Nanobody variants against a Bacillota toxin-antitoxin protein

The target was a protein from a Bacillota toxin-antitoxin system, possibly a single domain of it.

Target sequence: MSQIDTLKQRILMMPKDFTYREAKKLLESMGFQEKNQGKTSGSRVKFYREMDKRVISLHKPHPGDIMKQYSVKLLVDFLKDLGEL

Starting nanobody, numbered sequentially along the chain: QVQLVESGGGMVQPGGSLRLSCAASGFTFSDYVMAWVRRAPGKGPEWVSTIDDDGVIIYYADSVKGRFTISRDNAKNTLYLQMNSLKPEDTALYYCARDQSVYMSGFTISKYYWGQGTQVTVSS

The predicted pose of the binder on its target:
């Protein structure tokens, strides 16, 4: 079982300790690129995939690296809609 | 409860322009990626354009690129679509959609959060 397969299984359980680093690794494995360009300082980050022109905006955790449950749910719903989960 | 209300449709001749609006309520508009989708008679839904929450990342379908401009006003909770150089093939019911509920490849269209649509008819 790959590290990515493990991350997919983990996020589907809506874990309370899912990290931004894990989310980034998962998204990048699916071809998304991180973009920190924008007007807001540091609280939102975009991930986009040019092939199918998809974008998701996520709040970076503060403090620490653990994502809020709302953000985890948004990511899960997004990836399910894409067929990646 | 989430509401999206589209307006600004109508009949125009080829080459004409229309500006569509989408009034959003029941959620924090400025947190969400928004999109326009259209459905022509007898056809499935077609993704038109996507704009991220702060307007930095914008995508267009190839069929409208250069003619349509998506924008948003987060202070007014409103999404816009400026349509220029309209063609008969642009005739469709146009929907505002939240949360990437519609995607370019025509895969599953989320029905959670989109409006009732506004009709655009391009004909002489």
């Amino acid at each position: 079982m790959s590290q990515i397969d493990t991350l997919k299984q983990r996020i589907l359980m809506m874990p309370k300790d899912f990290t931004y680093r894990e989310a980034k690794k998962l998204l990048e494995s699916m071809g998304f690129q991180e973009k920190n360009q924008g007007k807001t300082s540091g609280s939102r980050v975009k991930f986009y995939r040019e092939m199918d022109k998809r974008v998701i905006s996520l709040h970076k955790p503060h403090p620490g690296d653990i994502m809020k449950q709302y953000s985890v749910k948004l990511l899960v719903d997004f990836l399910k809609d894409l067929g990646e989960l | 409860q989430v509401q999206l209300v589209e307006s600004g449709g109508g009949m125009v001749q080829p080459g004409g322009s229309l500006r569509l609006s989408c009034a959003a309520s029941g959620f924090t508009f400025s947190d969400y990626v928004m999109a326009w989708v259209r459905r022509a008679p007898g056809k499935g839904p077609e993704w038109v354009s996507t704009i991220d929450d702060d307007g930095v990342i914008i995508y267009y379908a190839d069929s409208v690129k250069g003619r349509f401009t998506i924008s948003r006003d987060n202070a007014k909770n409103t999404l816009y679509l400026q349509m220029n150089s309209l063609k008969p093939e642009d005739t469709a019911l146009y929907y505002c959609a939240r949360d990437q509920s519609v995607y370019m490849s025509g895969f599953t269209i989320s029905k959670y959060y989109w409006g009732q649509g506004t009709q655009v008819t391009v004909s002489s």

None of these binders was made or assayed; all structures and binding effects are predictions.

D53Q+I57L was predicted to bind much more weakly than the starting nanobody, which remained the working design. In CDR2, D53 had formed salt bridges with target R44 and K46 and a hydrogen bond with target S57, while I57 lay against target K35 and Y48. The mutant could not be placed reliably. Losing an acid beside basic residues was a plausible cause, though the leucine may have contributed.

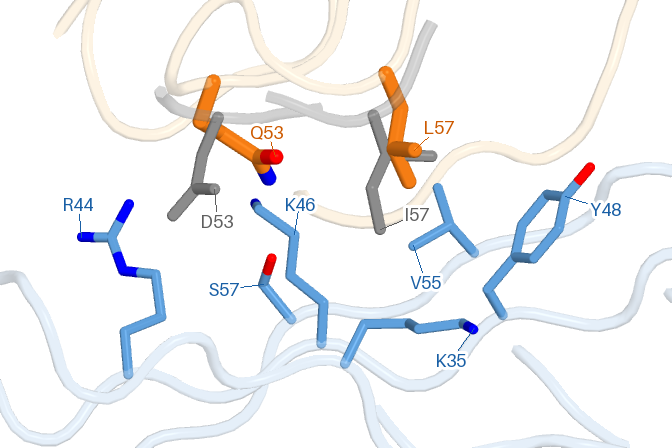
D53Q+I57L near target K35, R44, K46 and Y48, with old side chains gray, new ones orange and target residues blue. Throughout, dashed lines are the polar contacts of just the one model drawn; the discussion ignores those that don't recur across predictions.

V56S+Y103R was a better predicted binder and became the working design. In CDR3, Y103 had rested on target R54, whereas R103 made a salt bridge with target D81, and binder Q100 took up contact with R54. Position 56 only grazed the target in either form. The new charge pair seemed the likelier explanation, but the mutations were not separated.

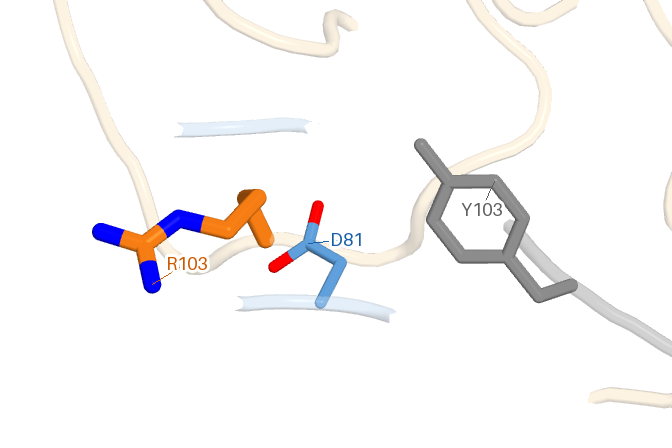
Y103R beside target D81, with the old binder overlaid on the new pose.

F107P+T108D ranked higher and was carried forward. Neither CDR3 position had held a lasting contact; now P107 lay against target D81 and L82, while D108 stayed free. The nanobody shifted, bringing V102 onto target L74 and pairing the R103 backbone with that of target S57, while hydrogen bonds to target R44 and E50 were lost. The gain may have reflected this broader rearrangement.

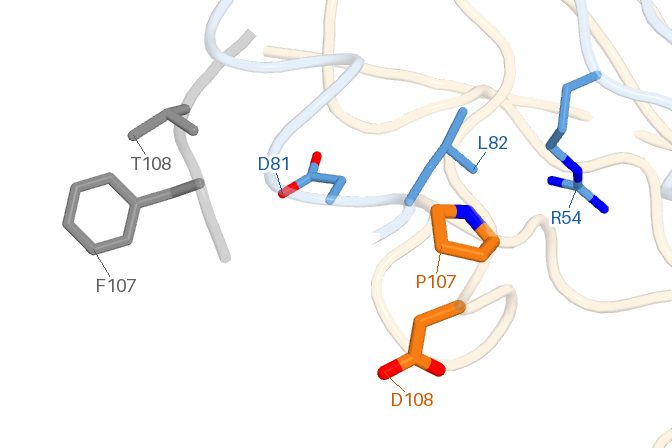
F107P+T108D near target R54, D81 and L82, with the old binder overlaid on the new pose.

Predicted affinity was far lower for M104Y+S105Y. Binder M104 had sat against the hydrophobic target residues I56, L74 and F78, and S105 had hydrogen-bonded to the backbone of target V55. No dependable complex emerged, suggesting that this strand edge and the adjoining patch could not accommodate both aromatic rings.

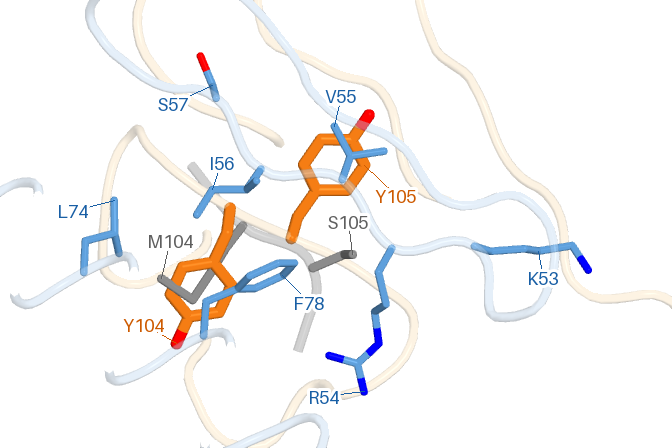
M104Y+S105Y among target V55, I56, L74 and F78.

V33L+I57T was computed to be strongly unfavorable. Binder L33 made fuller contact with target V55. T57 kept touching V55 and hydrogen-bonded to target K35, but lacked the isoleucine's contacts with target K46 and Y48. Binder V102 also left target L74. The new polar contacts may have been poor compensation for lost packing.

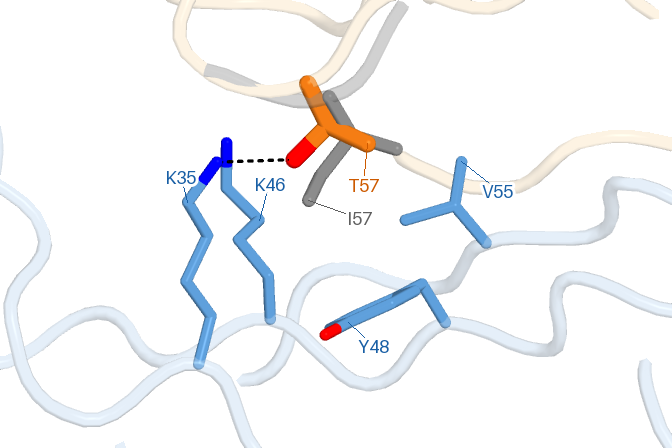
I57T beside target K35, K46, Y48 and V55.

S56D+R103Y left predicted affinity about unchanged and was not kept. Binder D56 formed salt bridges with target K35 and K46, and Y103 spread across target I56, L74, D77, F78 and D81. However, binder D53 lost its salt bridge to target K46 and its hydrogen bond to target S57, so gains and losses may have cancelled.

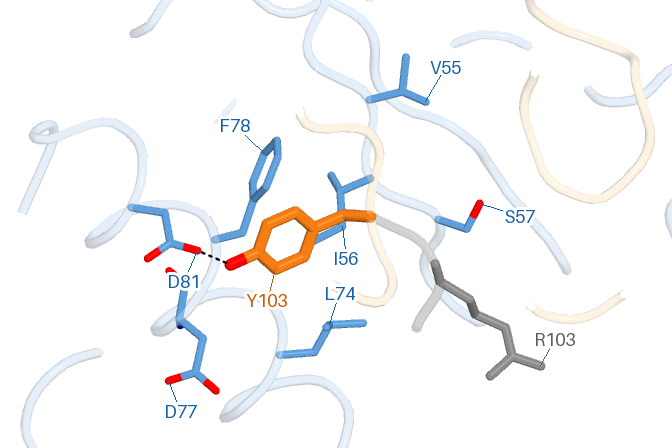
R103Y among target I56, L74, D77, F78 and D81.

S56D+G106V was a much poorer predicted binder. The backbones of binder S56 and G106 had hydrogen-bonded to target K35 and R54, respectively, and the mutant had no trustworthy placement. Since D56 had been tolerated alongside R103Y, suspicion fell on the branched valine replacing a flexible glycine.

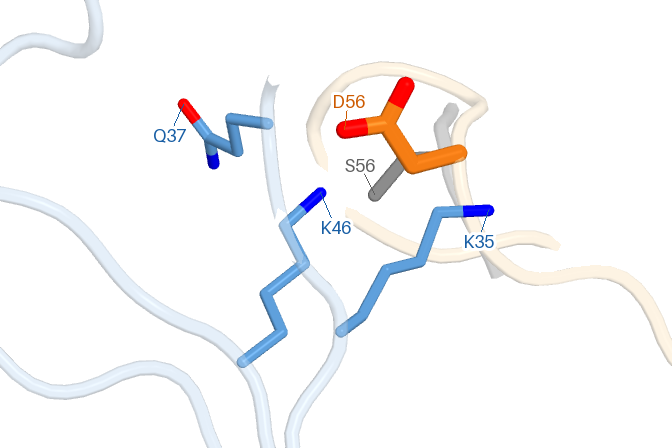
S56D near target K35, Q37 and K46.

M104H+S105P ranked far lower than the working design, and its binding mode was uncertain. Histidine put a polar ring where methionine had met target I56, L74 and F78. Proline removed the hydroxyl and backbone NH of a residue that had bonded to target V55. Either change could have unseated CDR3.

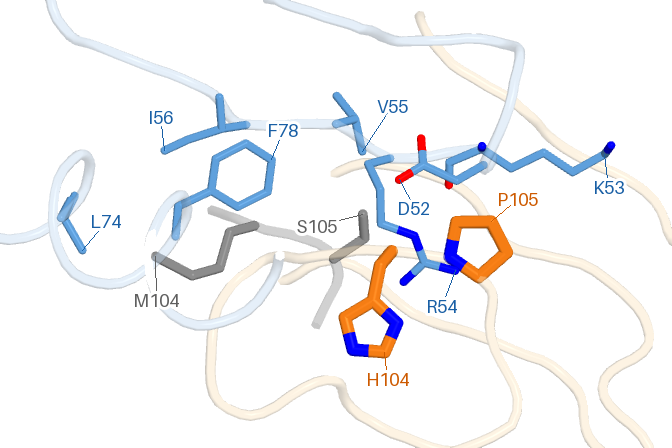
M104H+S105P overlaid on the earlier pose, near target V55, I56, L74 and F78.

D54S+G106A was predicted to bind far more weakly. Binder D54 had paired with target K46, and the G106 backbone with target R54. Without a reliable structure for the mutant, the effect of losing the charge could not be distinguished from that of restricting the glycine position.

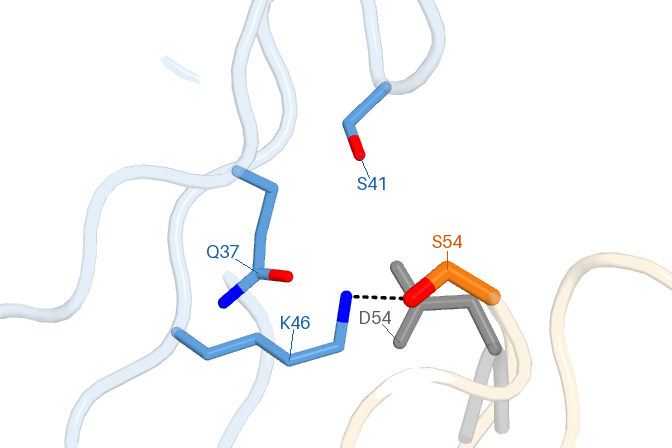
D54S near target Q37, S41 and K46.

For S56N+Y59A, predicted affinity was much lower. Binder N56 reached target Q37 and K39 in place of the earlier bond to K35. Binder Y59 had leaned on target E50 and K53 and hydrogen-bonded to the R49 backbone; alanine retained only the K53 contact. Removing the ring probably cost support, although position 56 could have shared the blame.

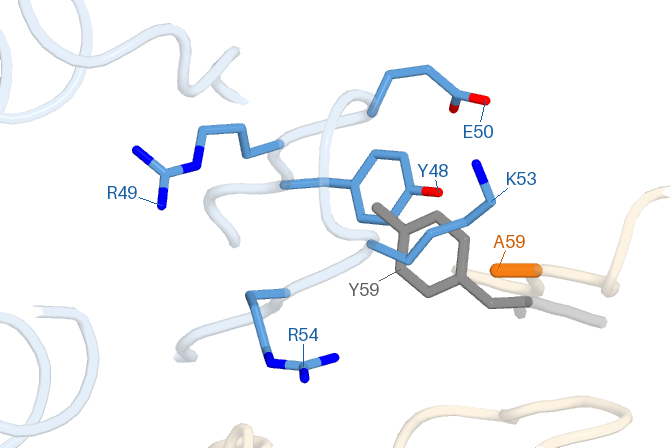
Y59A beside target R49, E50 and K53.

G106D alone was computed to be highly unfavorable. The glycine's backbone hydrogen bond to target R54 disappeared, and the aspartate merely brushed that arginine despite their opposite charges. Binder P107 lost target D81, and binder V102 lost target L74. The loop appeared to depend on glycine's small size or conformational freedom.

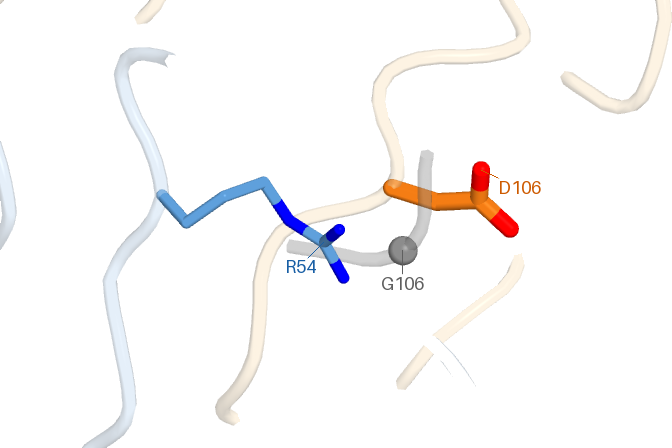
G106D beside target R54.

S30Y+Y59Q ranked much lower. Binder S30 had only skimmed target R44, whereas Y59 had engaged target R49, E50 and K53. The mutant yielded no convincing complex. A need for tyrosine at 59 would fit both this result and the alanine mutant, though each carried another mutation.

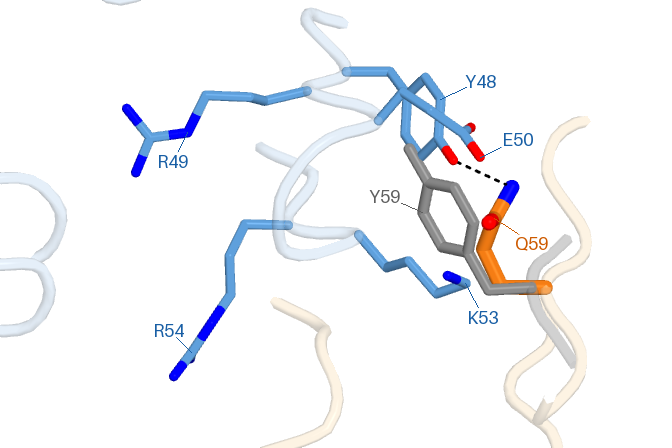
Y59Q beside target R49, E50 and K53.

V102G was predicted to bind more tightly and became the working design. The valine's contact with target L74 gave way to a backbone hydrogen bond between G102 and target S57. As the nanobody shifted, R103 settled against target F78 and S56 bonded to target K46, although binder D53 lost its bond to S57. Removing the side chain probably let CDR3 fit the target strand more closely.

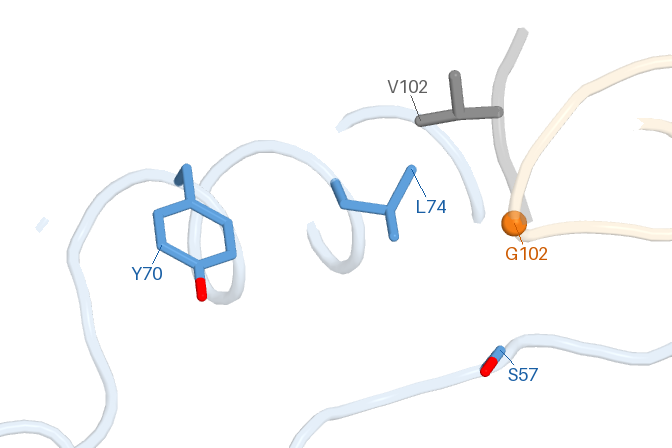
V102G near target S57, Y70 and L74.

D53R+K111N was a far poorer predicted binder, with no reliable docked arrangement. Binder D53 had formed salt bridges with target R44 and K46, and binder K111 with target D81. Arginine at 53 would be expected to repel those basic neighbors, while neutral asparagine at 111 could not preserve the ion pair.

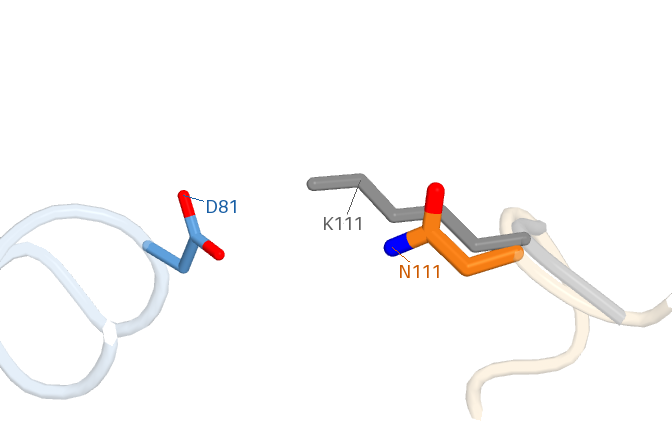
K111N beside target D81, with the mutant overlaid on the earlier pose.

G106D, now in the design containing G102, had much lower predicted affinity. Here G106 had only lightly touched target K53, and D106 found no stable partner. The nanobody moved, gaining a salt bridge from D31 to target R44 but losing the contacts of W47 with target K53 and S56 with target K46. This again suggested that glycine mattered through loop shape more than direct contact.

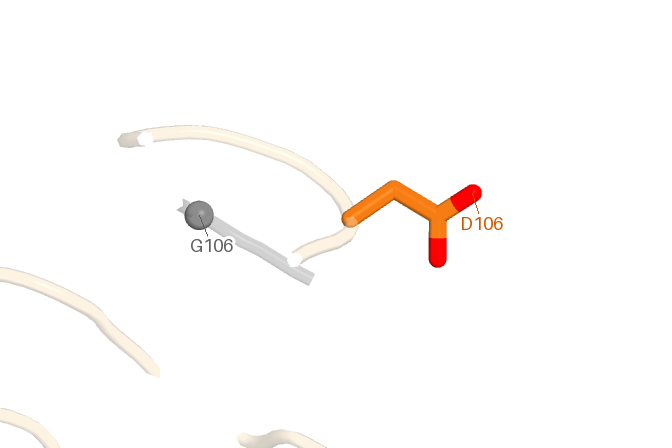
G106D, with the old binder overlaid on the new pose and no target residue near enough to draw.

D53Q+R103N was computed to be very unfavorable. Binder Q53 scarcely reached target K46, and the aspartate's salt bridges were gone. N103 touched target I56 and F78 but lacked the arginine's salt bridge to target D81, and binder G102 lost its backbone bond to target S57. Neutralizing both positions probably loosened both loops.

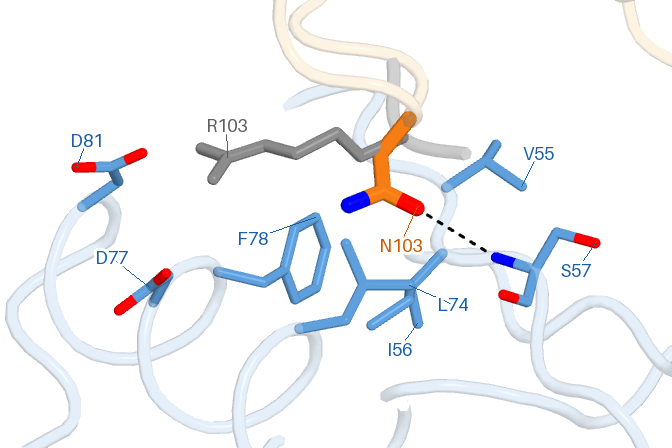
R103N near target I56, S57, F78 and D81.

D54L was predicted to bind much more weakly. Binder D54 had made a hydrogen bond with target Q37 and a salt bridge with target K46. Leucine could supply neither, and the mutant could not be positioned with confidence, consistent with a preference for an acid at this polar site.

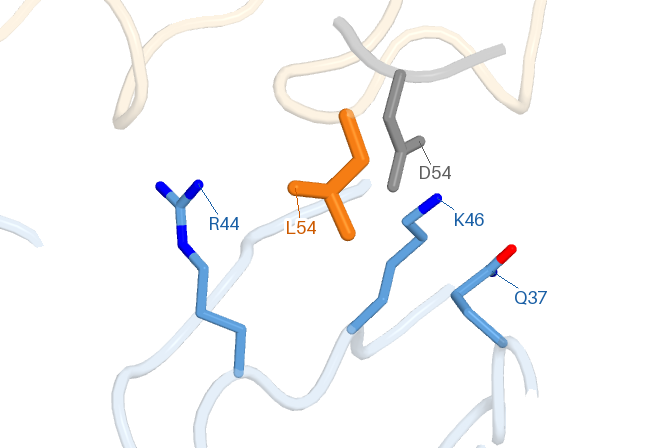
D54L near target Q37, R44 and K46.

The best design overall carried V56S+V102G+Y103R+F107P+T108D and ranked far higher than the start, with a confidently predicted interface.

Final sequence: QVQLVESGGGMVQPGGSLRLSCAASGFTFSDYVMAWVRRAPGKGPEWVSTIDDDGSIIYYADSVKGRFTISRDNAKNTLYLQMNSLKPEDTALYYCARDQSGRMSGPDISKYYWGQGTQVTVSS

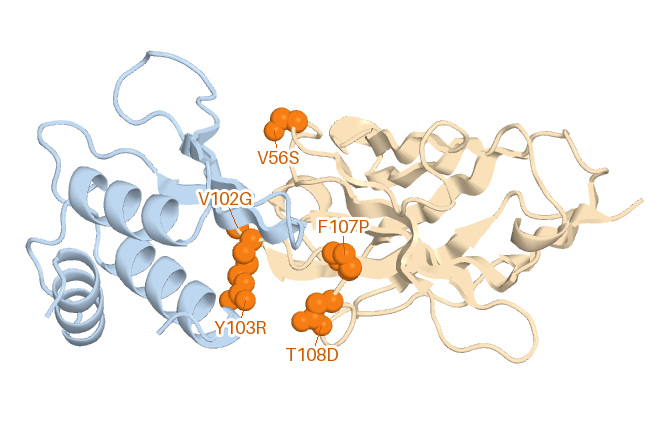
The whole final complex, with the target pale blue, the binder pale orange and side chains that differ from the start as orange spheres.

The predictions favored an acidic CDR2 facing the target's basic strand residues. Binder D52, D53 and D54 all paired with target K46, D53 also reached target R44, and S56 added a hydrogen bond to K46. Larger side chains supported this cluster: binder I57 against target K35, K46 and V55, binder Y59 against target E50 and K53, and framework W47 against K53.

In CDR3, the predictions favored glycine at 102 and 106 and a backbone able to pair with the target strand, through binder G102 to target S57, M104 to target V55 and S105 to target R54. Complementary charges surrounded this stretch in the final model, with binder R103 and K111 meeting target D81 and binder D108 meeting target R54, while P107 rested on target K53. Position 103 allowed some latitude, since tyrosine ranked about equally when accompanied by S56D.

The clearest changes to avoid were aspartate at 106 and leucine at 54, each predicted to be strongly unfavorable alone. Paired mutations argued less directly against other side chains at 106, neutralizing or reversing D53, replacing I57 or Y59, and introducing rings at 104 and 105.